The target is the anti-sigma-factor antagonist from Anaeromyxobacter.

Target sequence: MLHLRLEHRNGALVVTPLAARLDAESAVELRTLIAGQAVGRRRVVVSLEHVATMDGSALAALISILKSMDPGAELRLARASPSVRALLARTRLDALFPTFDDEAAALGG

Starting minibinder sequence: SEDMEPIYREALDILDHRRRVFRRAAASAPDPPGRRRARRAAEKYRRLSERLRRALREMLEAERAESQ

Predicted complex (target, then binder):
């Protein structure tokens, strides 16, 4: 079971997965737990503070969450590890997910 | 190695949909600032969609080269 920390800050939802790896099973849980909470929000921040690695299933889950959001809303990433940043750059999916050094930056810009 | 093609196509569907939404918003906006904001959003999503289409094309070309 994937554990999440959920916070409401500056009018945004901040989601912090408490898993070191976002793989197929945790990606399904992530989507299930937060897609409904993302509806109607202008900004959702996913803090990857605890996440060392992600795979394509995790990317698909993030895309599914983004799809549930209004057209002007953003899904932002914070504290992505070097491995996760490399994955986003390599796939060029960083185009969909603005990435920030920490939650404060993701909330401010 | 995961099949990235469905992931790219889903992302493109989102970007293309957002572009269409903001193009329509620009066409119907009653005020110049609202129209300009909608036009900028549509252009943003057009550029993002173009970049991602290129990435998908490059990935598919690389996969064909590997299978030959």
């Amino acid at each position: 079971m994937l554990h999440l920390r959920l916070e409401h800050r500056n009018g945004a939802l901040v989601v912090t997965p408490l898993a070191a790896r976002l793989d197929a099973e945790s990606a399904v849980e992530l989507r299930t737990l937060i897609a409904g909470q993302a509806v109607g929000r202008r900004r959702v921040v996913v803090s990857l503070e605890h996440v060392a690695t992600m795979d394509g299933s995790a990317l698909a889950a993030l895309i599914s969450i983004l799809k549930s959001m209004d057209p002007g809303a953003e899904l932002r990433l914070a504290r992505a590890s070097p491995s996760v940043r490399a994955l986003l750059a390599r796939t060029r999916l960083d185009a969909l997910f603005p990435t920030f050094d920490d939650e404060a930056a993701a909330l401010g810009g | 190695s995961e099949d990235m093609e469905p992931i790219y196509r889903e992302a493109l569907d989102i970007l293309d949909h957002r572009r269409r939404v903001f193009r329509r918003a620009a066409a119907s906006a009653p005020d110049p600032p609202g129209r300009r904001r909608a036009r900028r959003a549509a252009e943003k999503y057009r550029r993002l969609s173009e970049r991602l289409r290129r990435a998908l094309r490059e990935m598919l070309e690389a996969e064909r080269a590997e299978s030959q």

All structures, and all judgments of whether binding rose, fell or held, came from computation rather than measurement.

## Candidate 1

The predicted outcome of mutating binder arginine 18 to methionine, leucine 52 to tyrosine and glutamate 58 to arginine was a large loss. Arg18, in the first helix, had hydrogen-bonded to the backbone of target Asp70, Pro71 and Ala73. Methionine, lacking arginine's hydrogen-bond donors, only grazed target Gly72. In the second helix, Tyr52 added contacts, but Arg58 replaced a salt bridge to target Arg92 with a like-charge pairing. Either lost polar interaction could have mattered, and the starting design remained the parent.

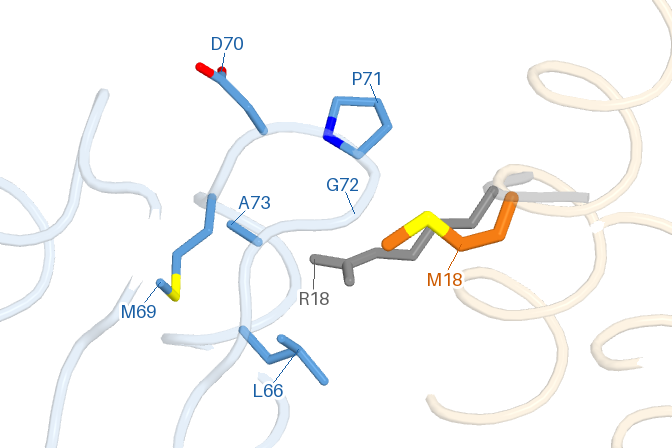
Binder arginine 18 to methionine near target Leu66 and Met69 to Ala73, with the old side chain gray, the new one orange and target residues blue. Throughout, dashed lines are the polar contacts of just the one model drawn; some don't hold up in repeat predictions, and the text doesn't count them.

## Candidate 2

There was reason to expect that mutating binder isoleucine 7 to arginine, glutamate 10 to glutamine and histidine 17 to serine would weaken binding. Arg7 kept the contacts with target Gly56 and Ala60 and added a backbone hydrogen bond, but brought charge to a nonpolar patch, a possible cost. Gln10 lost the salt bridge to target Lys67, and Ser17 lost a faint touch on target Pro71. The parent was kept.

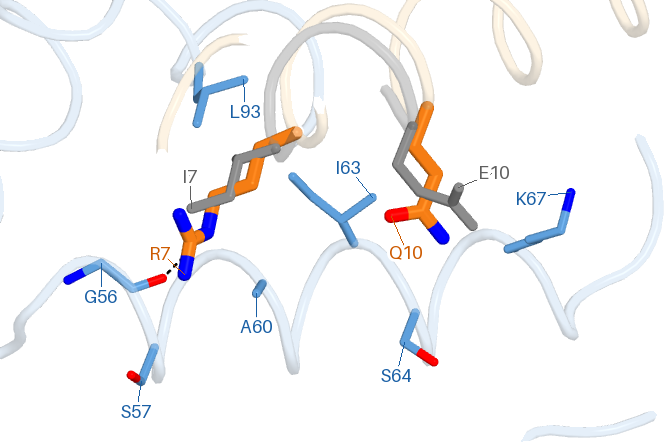
Binder isoleucine 7 to arginine and glutamate 10 to glutamine, near target Gly56, Ala60, Ile63 and Lys67.

## Candidate 3

Incorporating binder arginine 18 to tyrosine, lysine 44 to tyrosine and tyrosine 45 to phenylalanine was predicted to reduce affinity sharply. Tyr18 hydrogen-bonded to the backbone of target Leu66, but arginine's bonds to the following loop disappeared. Tyr44 gave up the salt bridge to target Glu74, and Phe45 lacked the hydroxyl that had reached the backbone of target Pro71. These combined polar losses probably explained the result, and the parent stayed.

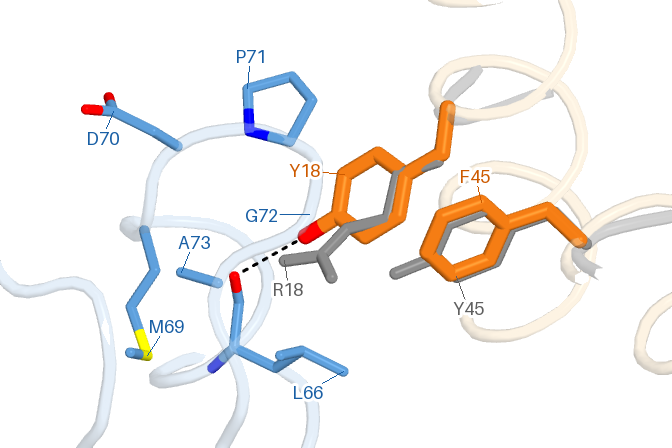
Binder arginine 18 to tyrosine and tyrosine 45 to phenylalanine, near target Leu66, Asp70, Pro71 and Ala73.

## Candidate 4

Mutating binder glutamate 2 to valine, glutamate 10 to methionine and isoleucine 14 to valine brought a predicted improvement. Glu2, in the N-terminal loop, had sat near the like-charged target Asp55, whereas Val2 rested against target Gly56. Met10 traded the salt bridge to target Lys67 for nonpolar contact spanning target Ala60 and Ile63. The smaller Val14 let go of Ile63 but still met target Leu66 and Lys67. Less repulsion and better nonpolar coverage were both plausible causes. This candidate became the parent.

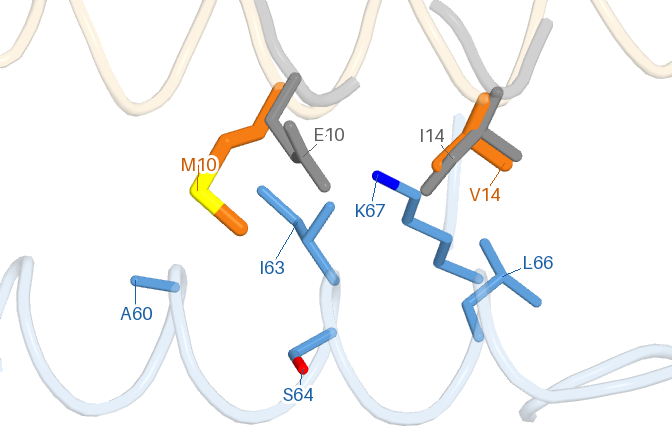
Binder isoleucine 14 to valine and glutamate 10 to methionine, near target Ala60, Ile63, Leu66 and Lys67.

## Candidate 5

Mutating binder glutamate 43 to aspartate, leucine 56 to lysine and alanine 62 to arginine was expected to leave binding about the same. None of these second-helix positions engaged the target consistently, before or after. The parent was retained.

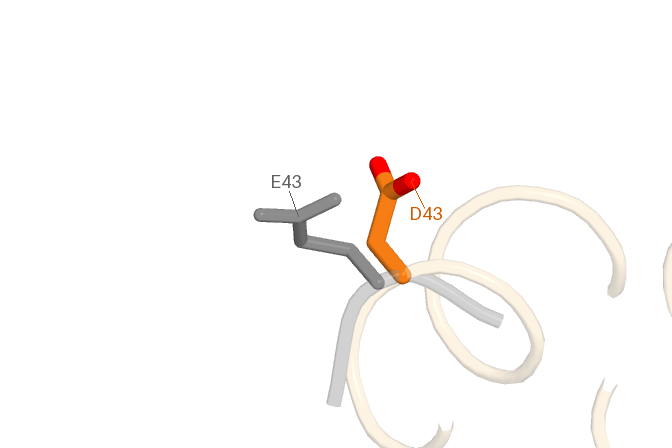
Binder glutamate 43 to aspartate, with no target residue close enough to draw.

## Candidate 6

Incorporating binder methionine 10 to leucine and glutamate 58 to aspartate was predicted to leave affinity essentially unaltered. Leu10 lost target Ala60 but still covered Ile63, and Asp58 kept the salt bridge to target Arg92. Binder Asp13 also paired with target Lys67. Both mutations preserved side-chain character, which probably explained the tolerance, and neither was adopted.

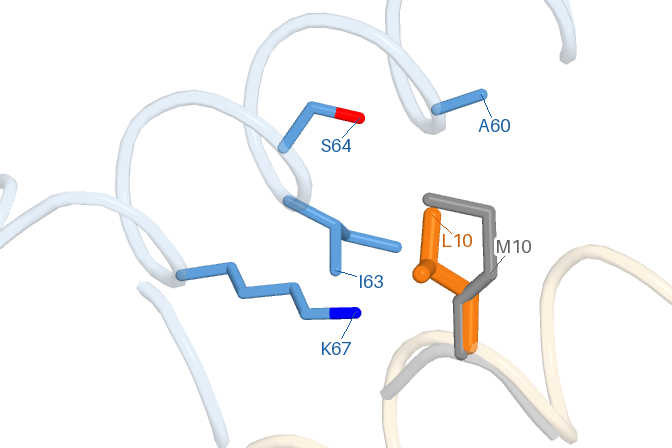
Binder methionine 10 to leucine, near target Ala60, Ile63, Ser64 and Lys67.

## Candidate 7

The computed outcome of mutating binder methionine 10 to aspartate, alanine 11 to valine and phenylalanine 22 to alanine was a large loss. Short, charged Asp10 hardly reached target Ile63. Val11 touched target Ile63 and Leu96, but binder Leu15 lost its contact with Leu96. Ala22 left target Pro71 and Gly72 without their aromatic cover. Lost nonpolar contact at both ends of the first helix was a likely cause, and the parent stood.

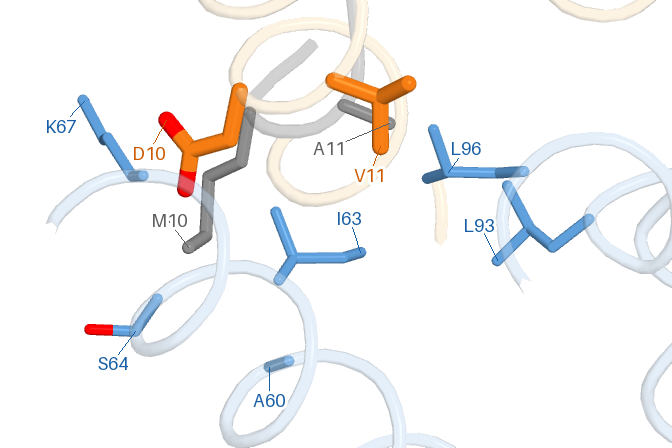
Binder alanine 11 to valine and methionine 10 to aspartate, near target Ala60, Ile63, Leu93 and Leu96.

## Candidate 8

There was reason to expect that mutating binder leucine 48 to isoleucine and arginine 51 to isoleucine would strengthen binding. Ile48 kept target Ala95 and added Leu96, which binder Ala11 no longer touched. Arg51 had made no lasting contact, whereas Ile51 lay against target Arg92 and Ala95. Together they seemed to extend the second helix's nonpolar face, perhaps also helped by removing a positive charge near Arg92. This candidate became the parent.

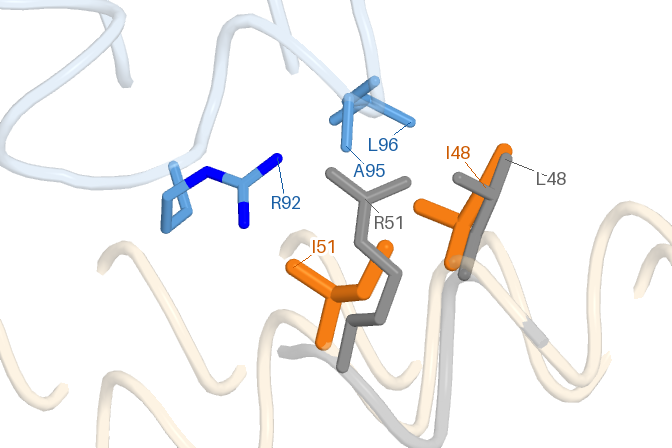
Binder arginine 51 to isoleucine and leucine 48 to isoleucine, near target Arg92, Ala95 and Leu96.

## Candidate 9

Incorporating binder tyrosine 8 to phenylalanine, arginine 39 to isoleucine and alanine 62 to arginine made little difference to predicted affinity. Phe8 lost the hydrogen bond to the backbone of target Thr91, but its ring stayed against that residue. The other positions lay outside the interface, and the parent was kept.

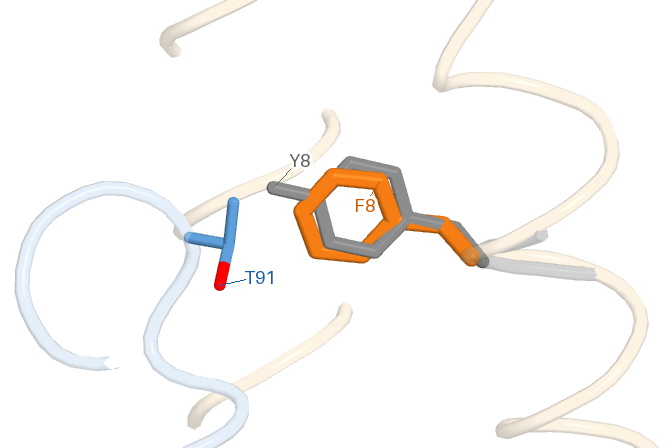
Binder tyrosine 8 to phenylalanine, beside target Thr91.

## Candidate 10

The predicted outcome of mutating binder tyrosine 8 to phenylalanine and alanine 62 to arginine was no appreciable change. Phe8 again met target Thr91 without a hydrogen bond, and Arg62 found no partner. Binder Ile48 slipped off target Leu96 at no evident cost. The parent stayed.

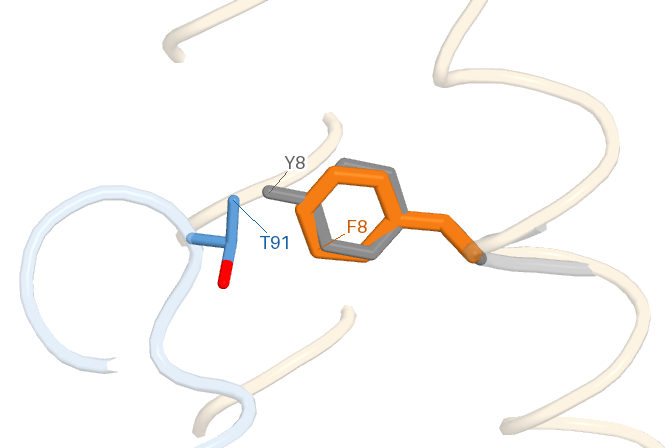
Binder tyrosine 8 to phenylalanine, next to target Thr91.

## Candidate 11

Mutating binder tyrosine 8 to phenylalanine and methionine 59 to threonine was expected to make binding neither stronger nor weaker. Position 59 did not engage the target, and Phe8 behaved as before at target Thr91. With different accompanying mutations giving the same result, the tyrosine hydroxyl looked dispensable. The parent was retained.

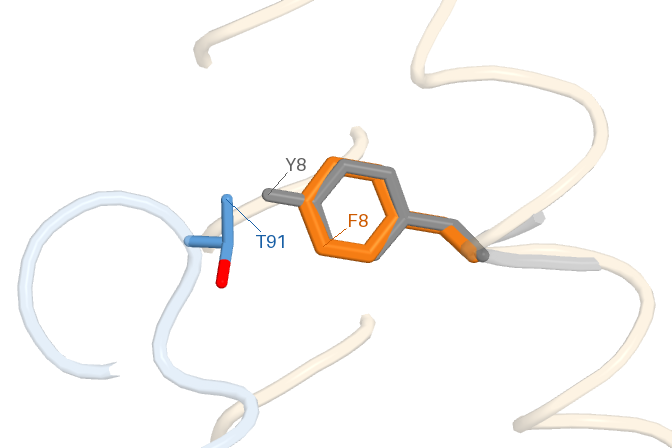
Binder tyrosine 8 to phenylalanine, shown with target Thr91.

## Candidate 12

Incorporating binder valine 14 to tyrosine, tyrosine 45 to threonine and isoleucine 48 to tyrosine was predicted to reduce affinity greatly. Tyr14 kept target Leu66 and Lys67 and reached Leu96, while Tyr48 lost Leu96 and Thr45 lost the hydrogen bond to target Pro71. Unmutated binder residues were disturbed too: Ala11 left target Ile63, and Arg18 lost its hold on target Leu66. The new rings may have crowded a region suited to smaller side chains. The parent stood.

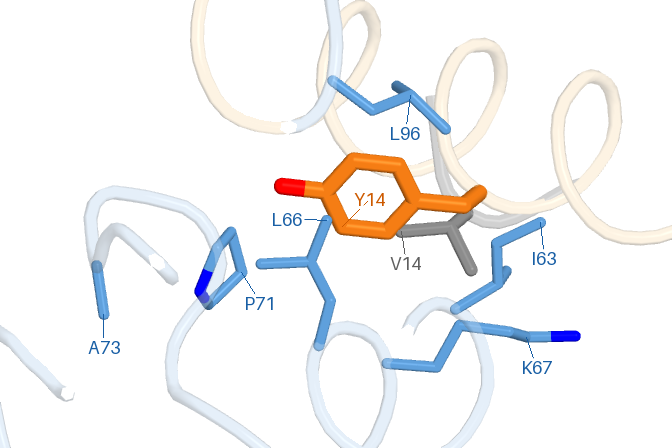
Binder valine 14 to tyrosine, near target Ile63, Leu66, Lys67 and Leu96.

## Candidate 13

Mutating binder leucine 15 to valine, aspartate 16 to glutamate and alanine 62 to arginine produced no clear change in modelled binding. Val15 still reached target Leu96, and the other positions stayed out of contact. Binder Tyr45 lost its hydrogen bond to target Pro71, suggesting that this bond alone was not essential. The parent was kept.

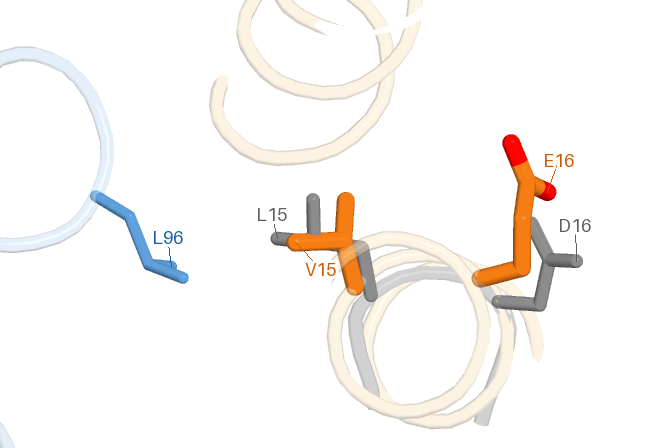
Binder leucine 15 to valine and aspartate 16 to glutamate, with target Leu96.

## Candidate 14

There was reason to expect that mutating binder methionine 10 to leucine, alanine 25 to arginine and glutamate 66 to alanine would roughly preserve binding. Leu10 gave up target Ala60 and Ser64 but held Ile63, and positions 25 and 66 had no partners. Binder Arg18 and Tyr45 lost their hydrogen bonds to target Pro71, perhaps offset by binder Asp13 pairing with target Lys67. The parent stayed.

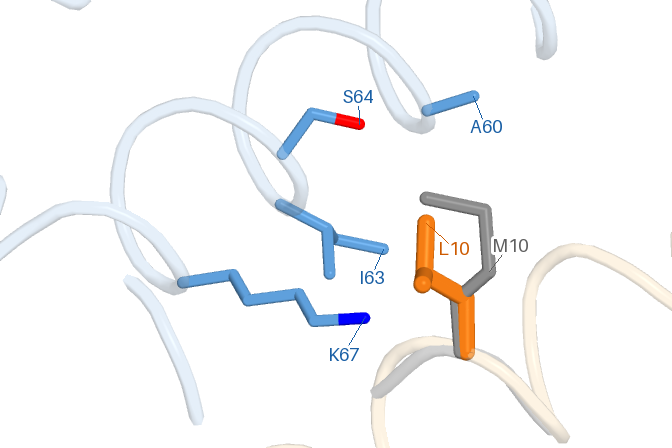
Binder methionine 10 to leucine, beside target Ala60, Ile63, Ser64 and Lys67.

## Candidate 15

Incorporating binder tyrosine 8 to phenylalanine and aspartate 16 to glutamate was not predicted to alter affinity appreciably. Phe8 kept only its ring contact with target Thr91, and position 16 remained unengaged. Binder Val2 left target Gly56 and binder Ile48 left target Leu96, so neither contact seemed critical. The parent was retained.

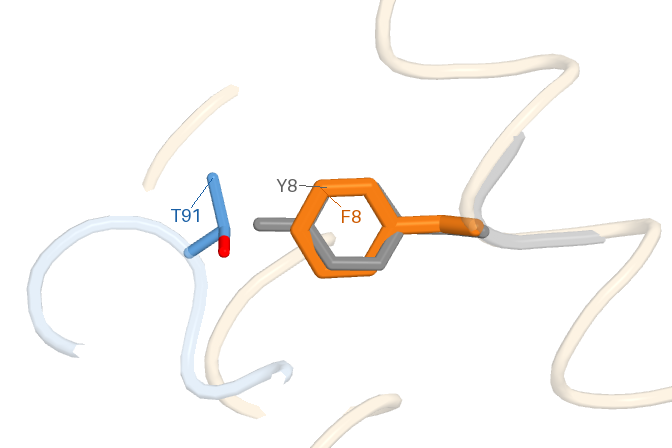
Binder tyrosine 8 to phenylalanine, near target Thr91.

## Candidate 16

The predicted outcome of mutating binder isoleucine 7 to valine and arginine 19 to glutamate was essentially no change. Isoleucine had sat firmly against target Gly56 and Ala60, whereas valine only brushed these and their nonpolar neighbors. A snug fit there was apparently unnecessary. Position 19 was out of contact with either charge, and the parent stood.

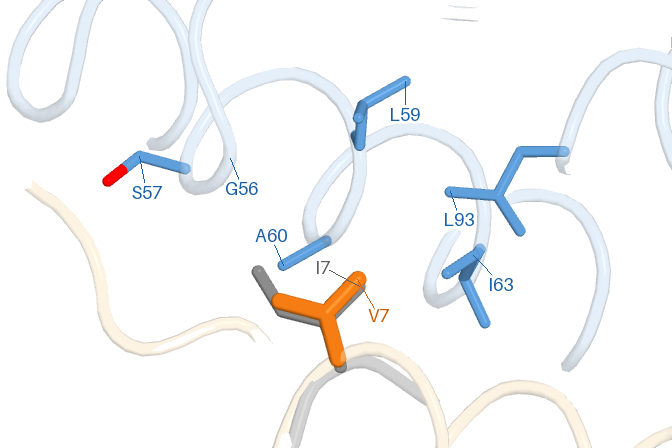
Binder isoleucine 7 to valine, near target Gly56, Leu59, Ala60, Ile63 and Leu93.

## Candidate 17

Mutating binder lysine 44 to tryptophan and alanine 55 to tyrosine was expected to weaken binding. Trp44 forfeited the salt bridge to target Glu74 and gained nothing. Tyr55 met target Arg92, as alanine had, but binder Ile48 and Ile51 lost target Leu96 and Ala95, respectively. The missing charge pair or the added bulk could have been responsible, and the parent was kept.

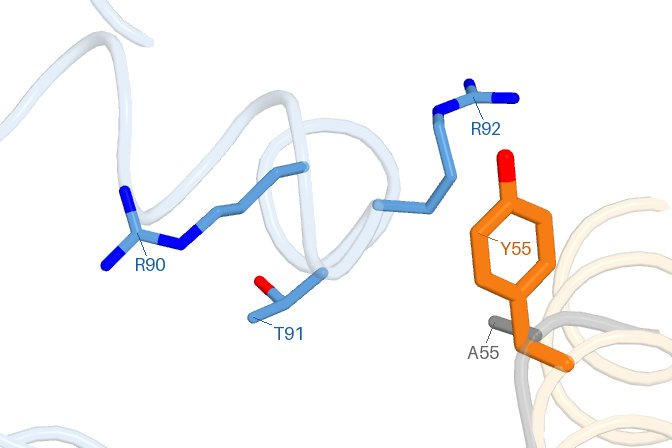
Binder alanine 55 to tyrosine, near target Arg90, Thr91 and Arg92.

## What the predictions favored

The best design was candidate 8, which carried Val2, Met10, Val14, Ile48 and Ile51. It was predicted to bind better than the starting design, with a confidently modelled interface.

Final sequence: SVDMEPIYRMALDVLDHRRRVFRRAAASAPDPPGRRRARRAAEKYRRISEILRRALREMLEAERAESQ

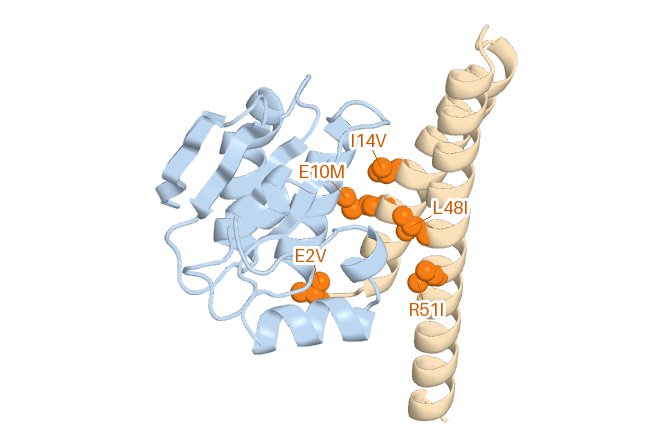
The final complex, with the target pale blue, the binder pale orange and side chains that differ from the start as orange spheres.

The predictions favored modest nonpolar side chains against the target helix running from Gly56 to Lys67: isoleucine or valine at binder position 7, methionine or leucine at 10, and valine at 14. An uncharged residue at binder position 2 avoided target Asp55. Across target Thr91 to Leu96, they favored tyrosine or phenylalanine at binder position 8, leucine or valine at 15, isoleucines at 48 and 51, and the original Leu52 and Ala55.

At the target loop around Pro71, they favored keeping binder Arg18 for backbone hydrogen bonds and Phe22 for nonpolar cover, with binder Lys44 pairing with target Glu74 nearby.

Changes to avoid were those that accompanied predicted losses: replacing binder Arg18, Phe22 or Lys44, putting arginine at 7 or aspartate at 10, facing target Arg92 with positive charge, and adding bulky rings at 14, 48 or 55. Because mutations always came in groups, these preferences remained inferences rather than isolated effects.